# Refining a minibinder against FliN

The target is the flagellar motor switch protein FliN from Alphaproteobacteria.

Target sequence: MNSKAIHDVEVEISVVLGKATMPIHQLLKMGRGAVIELDTFVEDPAMVLANNRIIAKGEIVIVDDHVAVSILETVDVNNGPEG

Starting binder: PRKRLKLEILKNVSDLLNSGLAIDFQVEKVNADGTAEIQISVRLRRRRSSAASLRRLEFSSEELGARVIPEEDQ

In silico complex, binder last:
Amino acid sequence: MNSKAIHDVEVEISVVLGKATMPIHQLLKMGRGAVIELDTFVEDPAMVLANNRIIAKGEIVIVDDHVAVSILETVDVNNGPEG
Amino acid sequence: PRKRLKLEILKNVSDLLNSGLAIDFQVEKVNADGTAEIQISVRLRRRRSSAASLRRLEFSSEELGARVIPEEDQ
């Protein structure tokens, strides 16, 4: 009786880049080379979520063809009533 | 004006939505005129142990399926 996966559950991490408004049919028809402009500025903080809960804020850094998010604030790993 | 975030799409958006790549498009609202307000995010699935040690997240354009552009490309 072995429970190998119980110790380290999967967590969904999300980093919100920004929002856009466009016709849905345009979004689905976009292909390679299309450019979407977000309502976010490069210097705006990015929200980091775990399991749909905000756990941190990060700074977006763009280096060539990479995007990095440097975590600026505390991560609420315990997700408890710590207050 | 300040520099806005821009994404250059590297694959068809329909493929991105169904591909399991990191970029995610989520419709938050559909307006009466047929436009949608879409939140764009990066989604990662990580073991809790790995998530607890996060200090910096990095995404290549290949991982995203898109390229982030701060301004015009030189």
């Amino acid at each position: 009786m072995n429970s190998k996966a119980i110790h380290d559950v999967e967590v969904e991490i999300s980093v919100v880049l920004g929002k856009a408004t466009m016709p849905i049919h345009q979004l689905l028809k976009m292909g390679r080379g299309a450019v979407i402009e977000l309502d976010t500025f490069v210097e705006d903080p990015a929200m980091v979520l775990a399991n749909n809960r905000i756990i941190a804020k990060g700074e977006i850094v763009i280096v060539d063809d990479h995007v990095a998010v440097s975590i600026l604030e505390t991560v609420d790993v315990n997700n408890g009533p710590e207050g | 004006p300040r520099k806005r975030l821009k994404l250059e799409i590297l694959k068809n958006v329909s493929d991105l939505l169904n591909s399991g790549l990191a970029i995610d498009f989520q419709v938050e609202k559909v307006n009466a005129d047929g436009t949608a307000e879409i939140q764009i995010s990066v989604r990662l699935r990580r073991r809790r142990s790995s998530a607890a040690s996060l200090r910096r997240l990095e995404f290549s354009s290949e991982e995203l399926g898109a390229r982030v552009i701060p301004e015009e490309d030189q």

All structures and binding effects here are computed rather than measured, so they may be mistaken.

## The N-terminal loop and central strand

The first design changes R to D at position 4 and I to E at position 38. Binder R4 lies against target E37 and F41, while I38, in the binder's central strand, touches target M22 and L27. Predicted affinity falls sharply, and no reliable pose emerges. Acids beside target E37 and a hydrophobic patch could both be unfavorable, so the starting binder remains the parent.

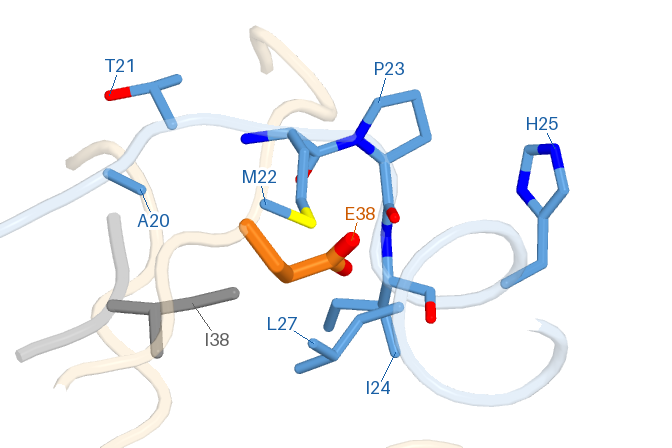
I to E at position 38, overlaid on the parent's pose near target M22 and L27, with the old side chain gray, the new one orange and target residues blue. Each close-up shows one of several predicted models, with close polar atoms joined by dashes; the text goes by what most predictions agree on, which may be fewer bonds.

Next come R to L at position 48, which contacts target D8, V9 and V11, and S to A at position 61, backbone-bonded to target D65. Predicted binding is essentially unchanged. Binder L48 loses the hydrogen bond to target D8, but both positions keep their backbone pairing, which may explain the tolerance.

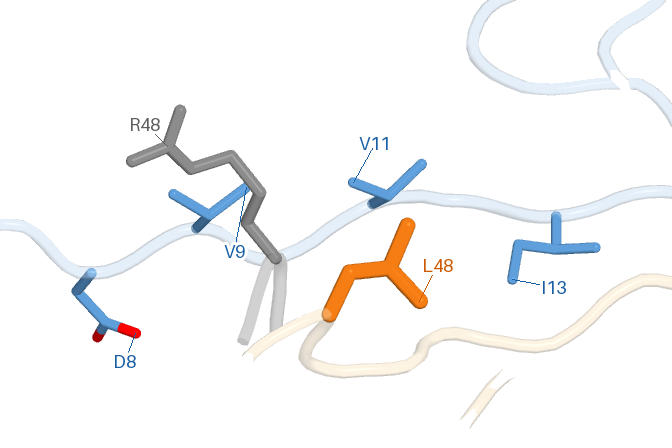
R to L at position 48, near target D8, V9 and V11.

Binder R2 touches target F41 and forms a salt bridge with E43; binder I40 pairs with target L17 and G18 and touches L38. Changing R to K at position 2 and I to V at position 40 leaves predicted affinity level. The lysine still touches E43, without the salt bridge, and valine preserves isoleucine's contacts, so both seem adequate substitutes.

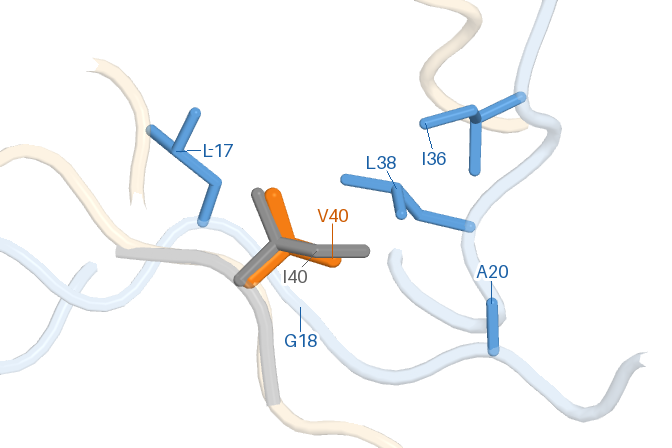
I to V at position 40, near target L17, G18 and L38.

Another design changes K to F at position 3, backbone-bonded to target V42, and I to V at position 38, against target M22 and L27. It is predicted to bind better and becomes the parent. Both backbone interactions persist, although valine loses M22 and L27. Elsewhere, binder I40, L44 and R56 gain contacts with target K19, I13 and S70, respectively. Subtle repacking may be responsible, but neither change can be singled out.

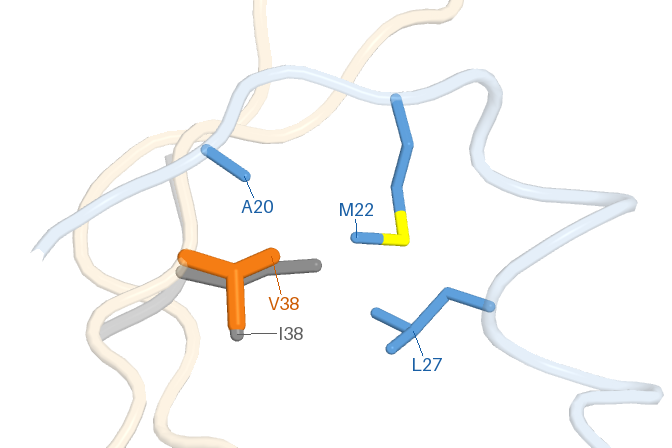
I to V at position 38, near target A20, M22 and L27.

## The central and flanking strands

The next changes are L to G at position 54, which grazes target I71, and E to K at position 58, which rests on target H66 and A68. The modelled interface deteriorates. Local contacts persist, but binder R48 loses its backbone bond to target V9. Glycine may loosen the loop, or the charge reversal may be unfavorable.

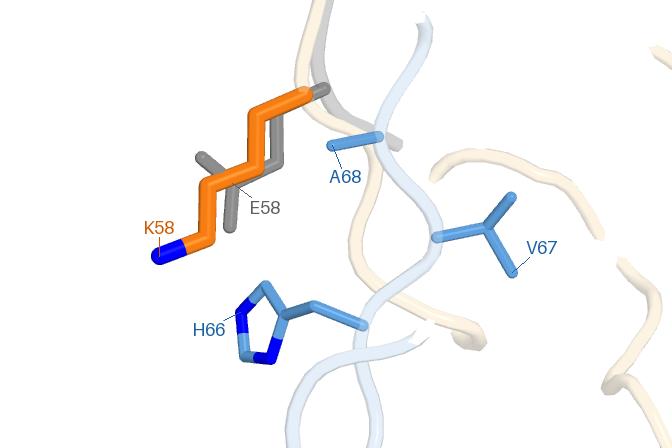
E to K at position 58, near target H66 and A68.

Binder V38 pairs with the backbone of target A20, and binder S61 hydrogen-bonds to target D65. With V to I at position 38 and S to A at position 61, predicted affinity holds steady. Alanine stays against D65 and isoleucine regains target M22 and L27, suggesting that this extra packing matters little.

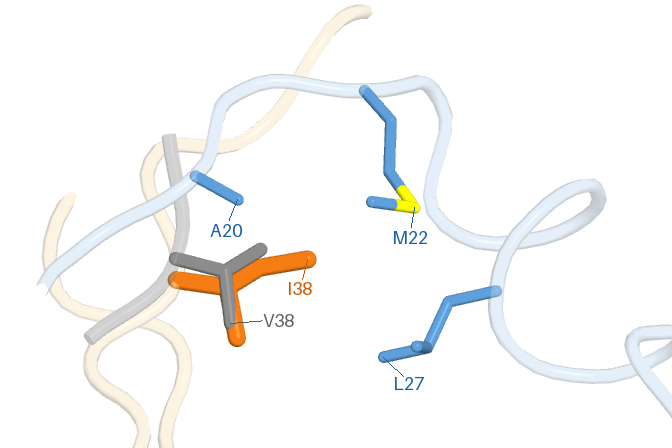
V to I at position 38, near target A20, M22 and L27.

Now take I to S at position 9 and L to Y at position 44. Binder I9 nestles against target G31, A34 and I36 and pairs with G33 and A34; binder L44 contacts target I13. This design is predicted to bind worse. Tyrosine keeps I13, whereas serine makes no lasting contact. The likely cost is a lost hydrophobic anchor that supports the backbone pairing.

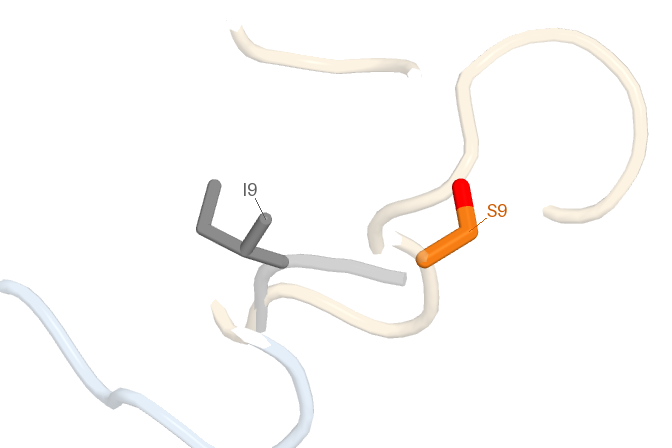
I to S at position 9, with the parent overlaid on the new pose and no target residue near enough to draw.

The following design changes L to Q at position 57, backbone-paired with target V69, and E to K at position 58, against target H66 and A68. Together they are expected to hurt. Those contacts survive, but binder R43 and R45 lose salt bridges to target E12 and E10. Polar glutamine may suit its nonpolar surroundings poorly, though binder K58, now present in two poorer designs, is also suspect.

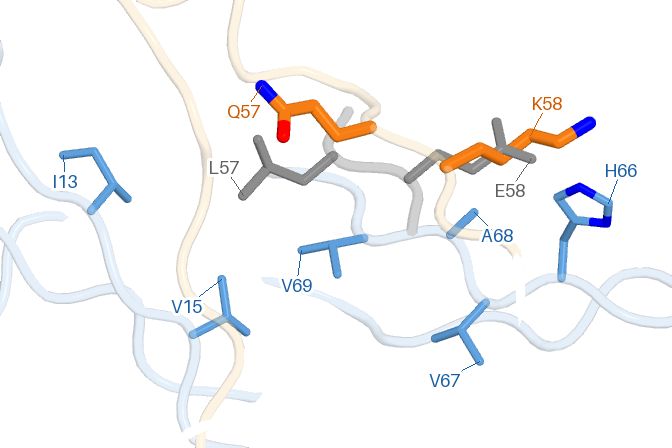
L to Q at position 57 and E to K at position 58, near target H66, A68 and V69.

## Around target L17 and L38

Binder L5 touches target L38, T40 and V42, while binder R48 sits by target V9 and V11. With L to R at position 5 and R to L at position 48, predicted affinity rises, and both changes carry forward. Binder R5 retains its backbone pairing and adds hydrogen bonds to target T40 and the backbones of L17, F41, V42 and D44. Binder L48 keeps V9 and V11. Since L48 also appears in a neutral design, arginine is the likelier contributor: its long stem packs against nonpolar residues while its tip can donate bonds to backbone carbonyls.

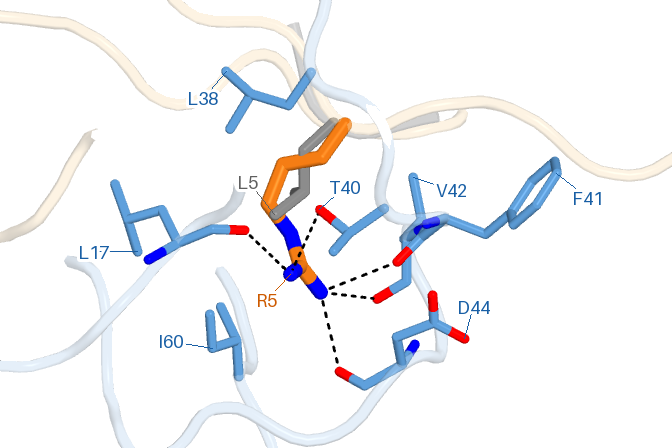
L to R at position 5, near target L17, L38, T40, F41, V42 and D44.

Next are L to I at position 7, which touches target L17 and L38 and pairs with I36, and V to P at position 13, which touches and pairs with target M30. The modelled interface improves, making this the parent. Isoleucine keeps the same partners. Proline loses the M30 bond, but binder I9 and N12 gain contacts with target R32. Proline may shape the loop, and β-branched isoleucine may steady the strand.

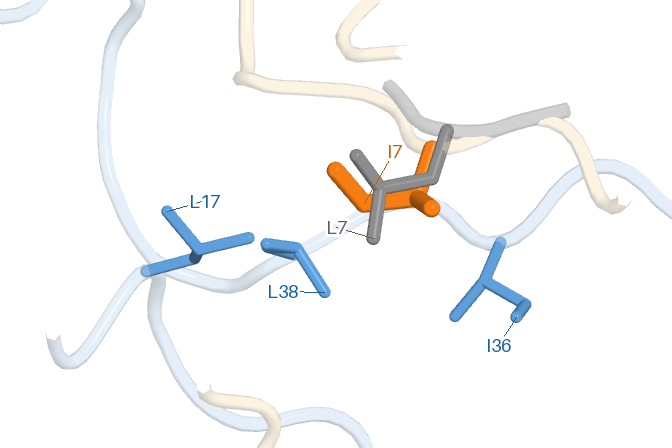
L to I at position 7, near target L17, I36 and L38.

Changing I to L at position 7, against target L17 and L38, and R to H at position 56, hydrogen-bonded to target S70, has little predicted effect. Leucine retains only its backbone bond to target I36, and histidine merely brushes the surface. The lost contacts appear dispensable here.

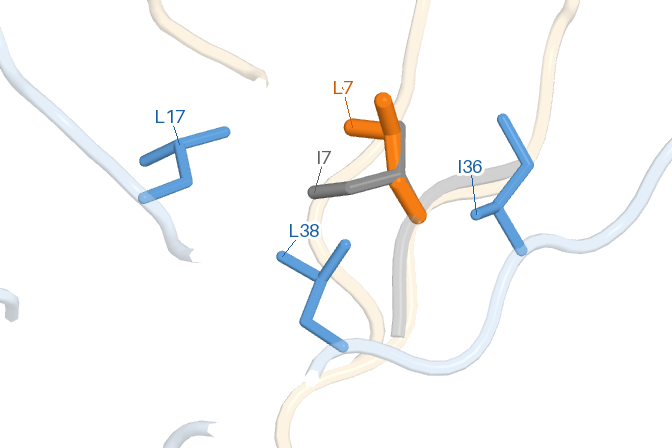
I to L at position 7, near target L17, I36 and L38.

Another design changes R to L at position 5, the hub of the hydrogen-bond network, and V to I at position 38, paired with target A20. Predicted affinity falls. Leucine keeps its backbone pairing but cannot make the side-chain bonds, while isoleucine again reaches target M22 and L27. Given the earlier tolerance for binder I38, losing arginine is the probable cause.

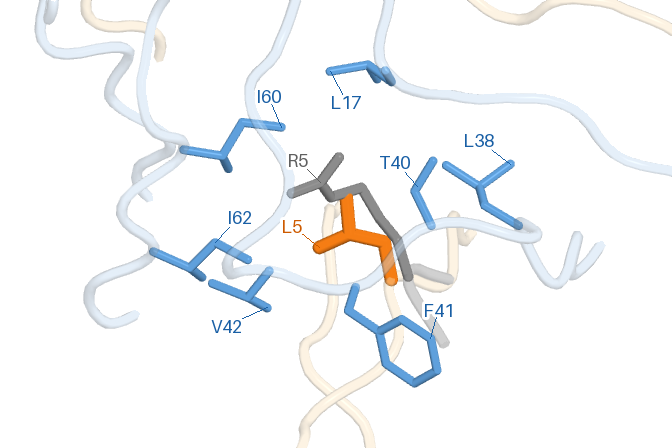
R to L at position 5, near target L17, L38, T40 and V42.

## The strands and their adjoining loops

Binder V38 offers target A20 a backbone bond, and binder A51 skims target I55 and T74. With V to A at position 38 and A to I at position 51, binding is expected to be much the same. Alanine keeps the bond, apparently this position's main job. Isoleucine packs against target V11 and I55 without a net benefit.

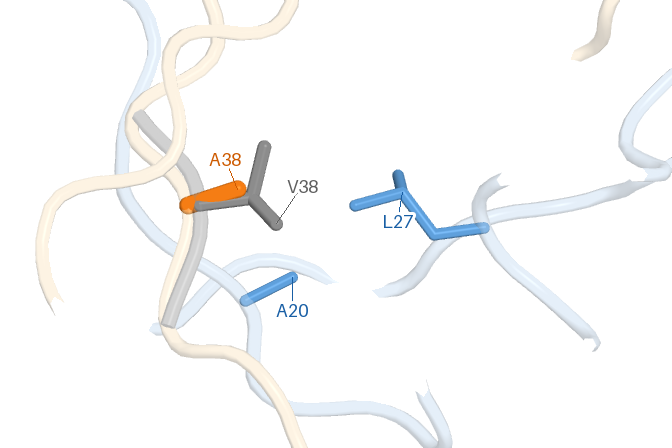
V to A at position 38, near target A20 and L27.

The next design combines R to K at position 2, salt-bridged to target E43 and D44, with I to L at position 7, against target L17 and L38. Predicted affinity hardly moves. Lysine touches only target F41 and leucine keeps only its backbone bond. Perhaps exposure to water makes those salt bridges worth little.

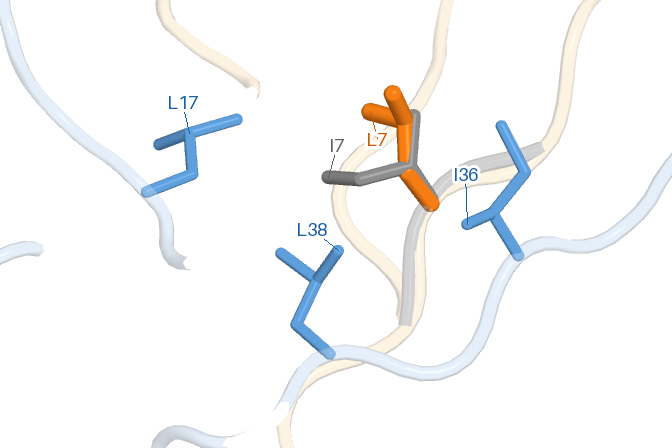
I to L at position 7, beside target L17, I36 and L38.

I to L at position 7 is also paired with A to I at position 51; the old residues touch target L17 and L38 and graze I55 and T74, respectively. The modelled interface is comparable to the parent's. Leucine again loses that packing while isoleucine meets I55, suggesting that both sites allow some hydrophobic variation.

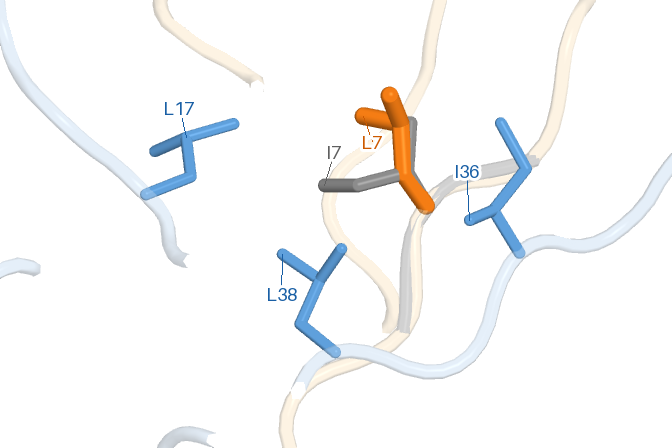
I to L at position 7, with target L17, I36 and L38.

Consider R to M at position 2 and R to W at position 4. Binder R2 contacts target F41, E43 and D44; binder R4 touches target E37 and F41 and bonds to the D39 backbone. This design is predicted to bind far worse. Methionine keeps only F41, and tryptophan lies against target E37, L38 and D39 without the hydrogen bond. Removing both positive charges beside this acidic stretch is a plausible cause, though tryptophan's bulk could contribute.

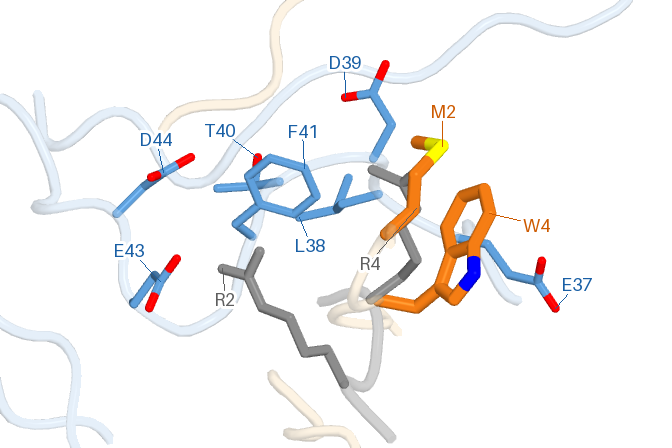
R to M at position 2 and R to W at position 4, near target E37, D39, F41, E43 and D44.

## The whole interface

The best design carries F3, R5, I7, P13, V38 and L48, and is predicted to bind far better than the starting binder.

Final sequence: PRFRRKIEILKNPSDLLNSGLAIDFQVEKVNADGTAEVQISVRLRRRLSSAASLRRLEFSSEELGARVIPEEDQ

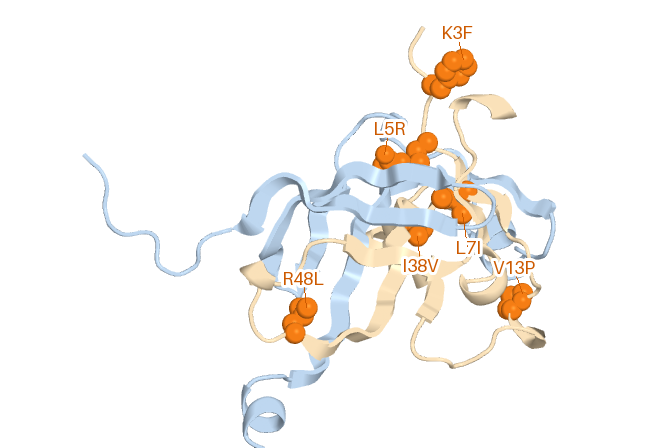
The final complex, with the target pale blue, the binder pale orange and side chains that differ from the start as orange spheres.

The predictions favor a binder that pairs its backbone with FliN's strands, through binder positions 7–9, 36–48 and 55–61. They prefer arginine at position 5, bonding to the target backbone, and a hydrophobic anchor at position 9. Positive charge at positions 2 and 4 appears to suit the acidic target stretch from E37 to D44, with lysine acceptable at 2. Binder positions 7, 38, 40 and 51 tolerate the aliphatic alternatives tried.

The predictions most strongly disfavor acids at binder positions 4 and 38 together, or hydrophobic replacements for both R2 and R4. Designs with S9 and Y44, or K58 with either G54 or Q57, also fare worse. Because the changes come in pairs, each single-position preference remains an inference.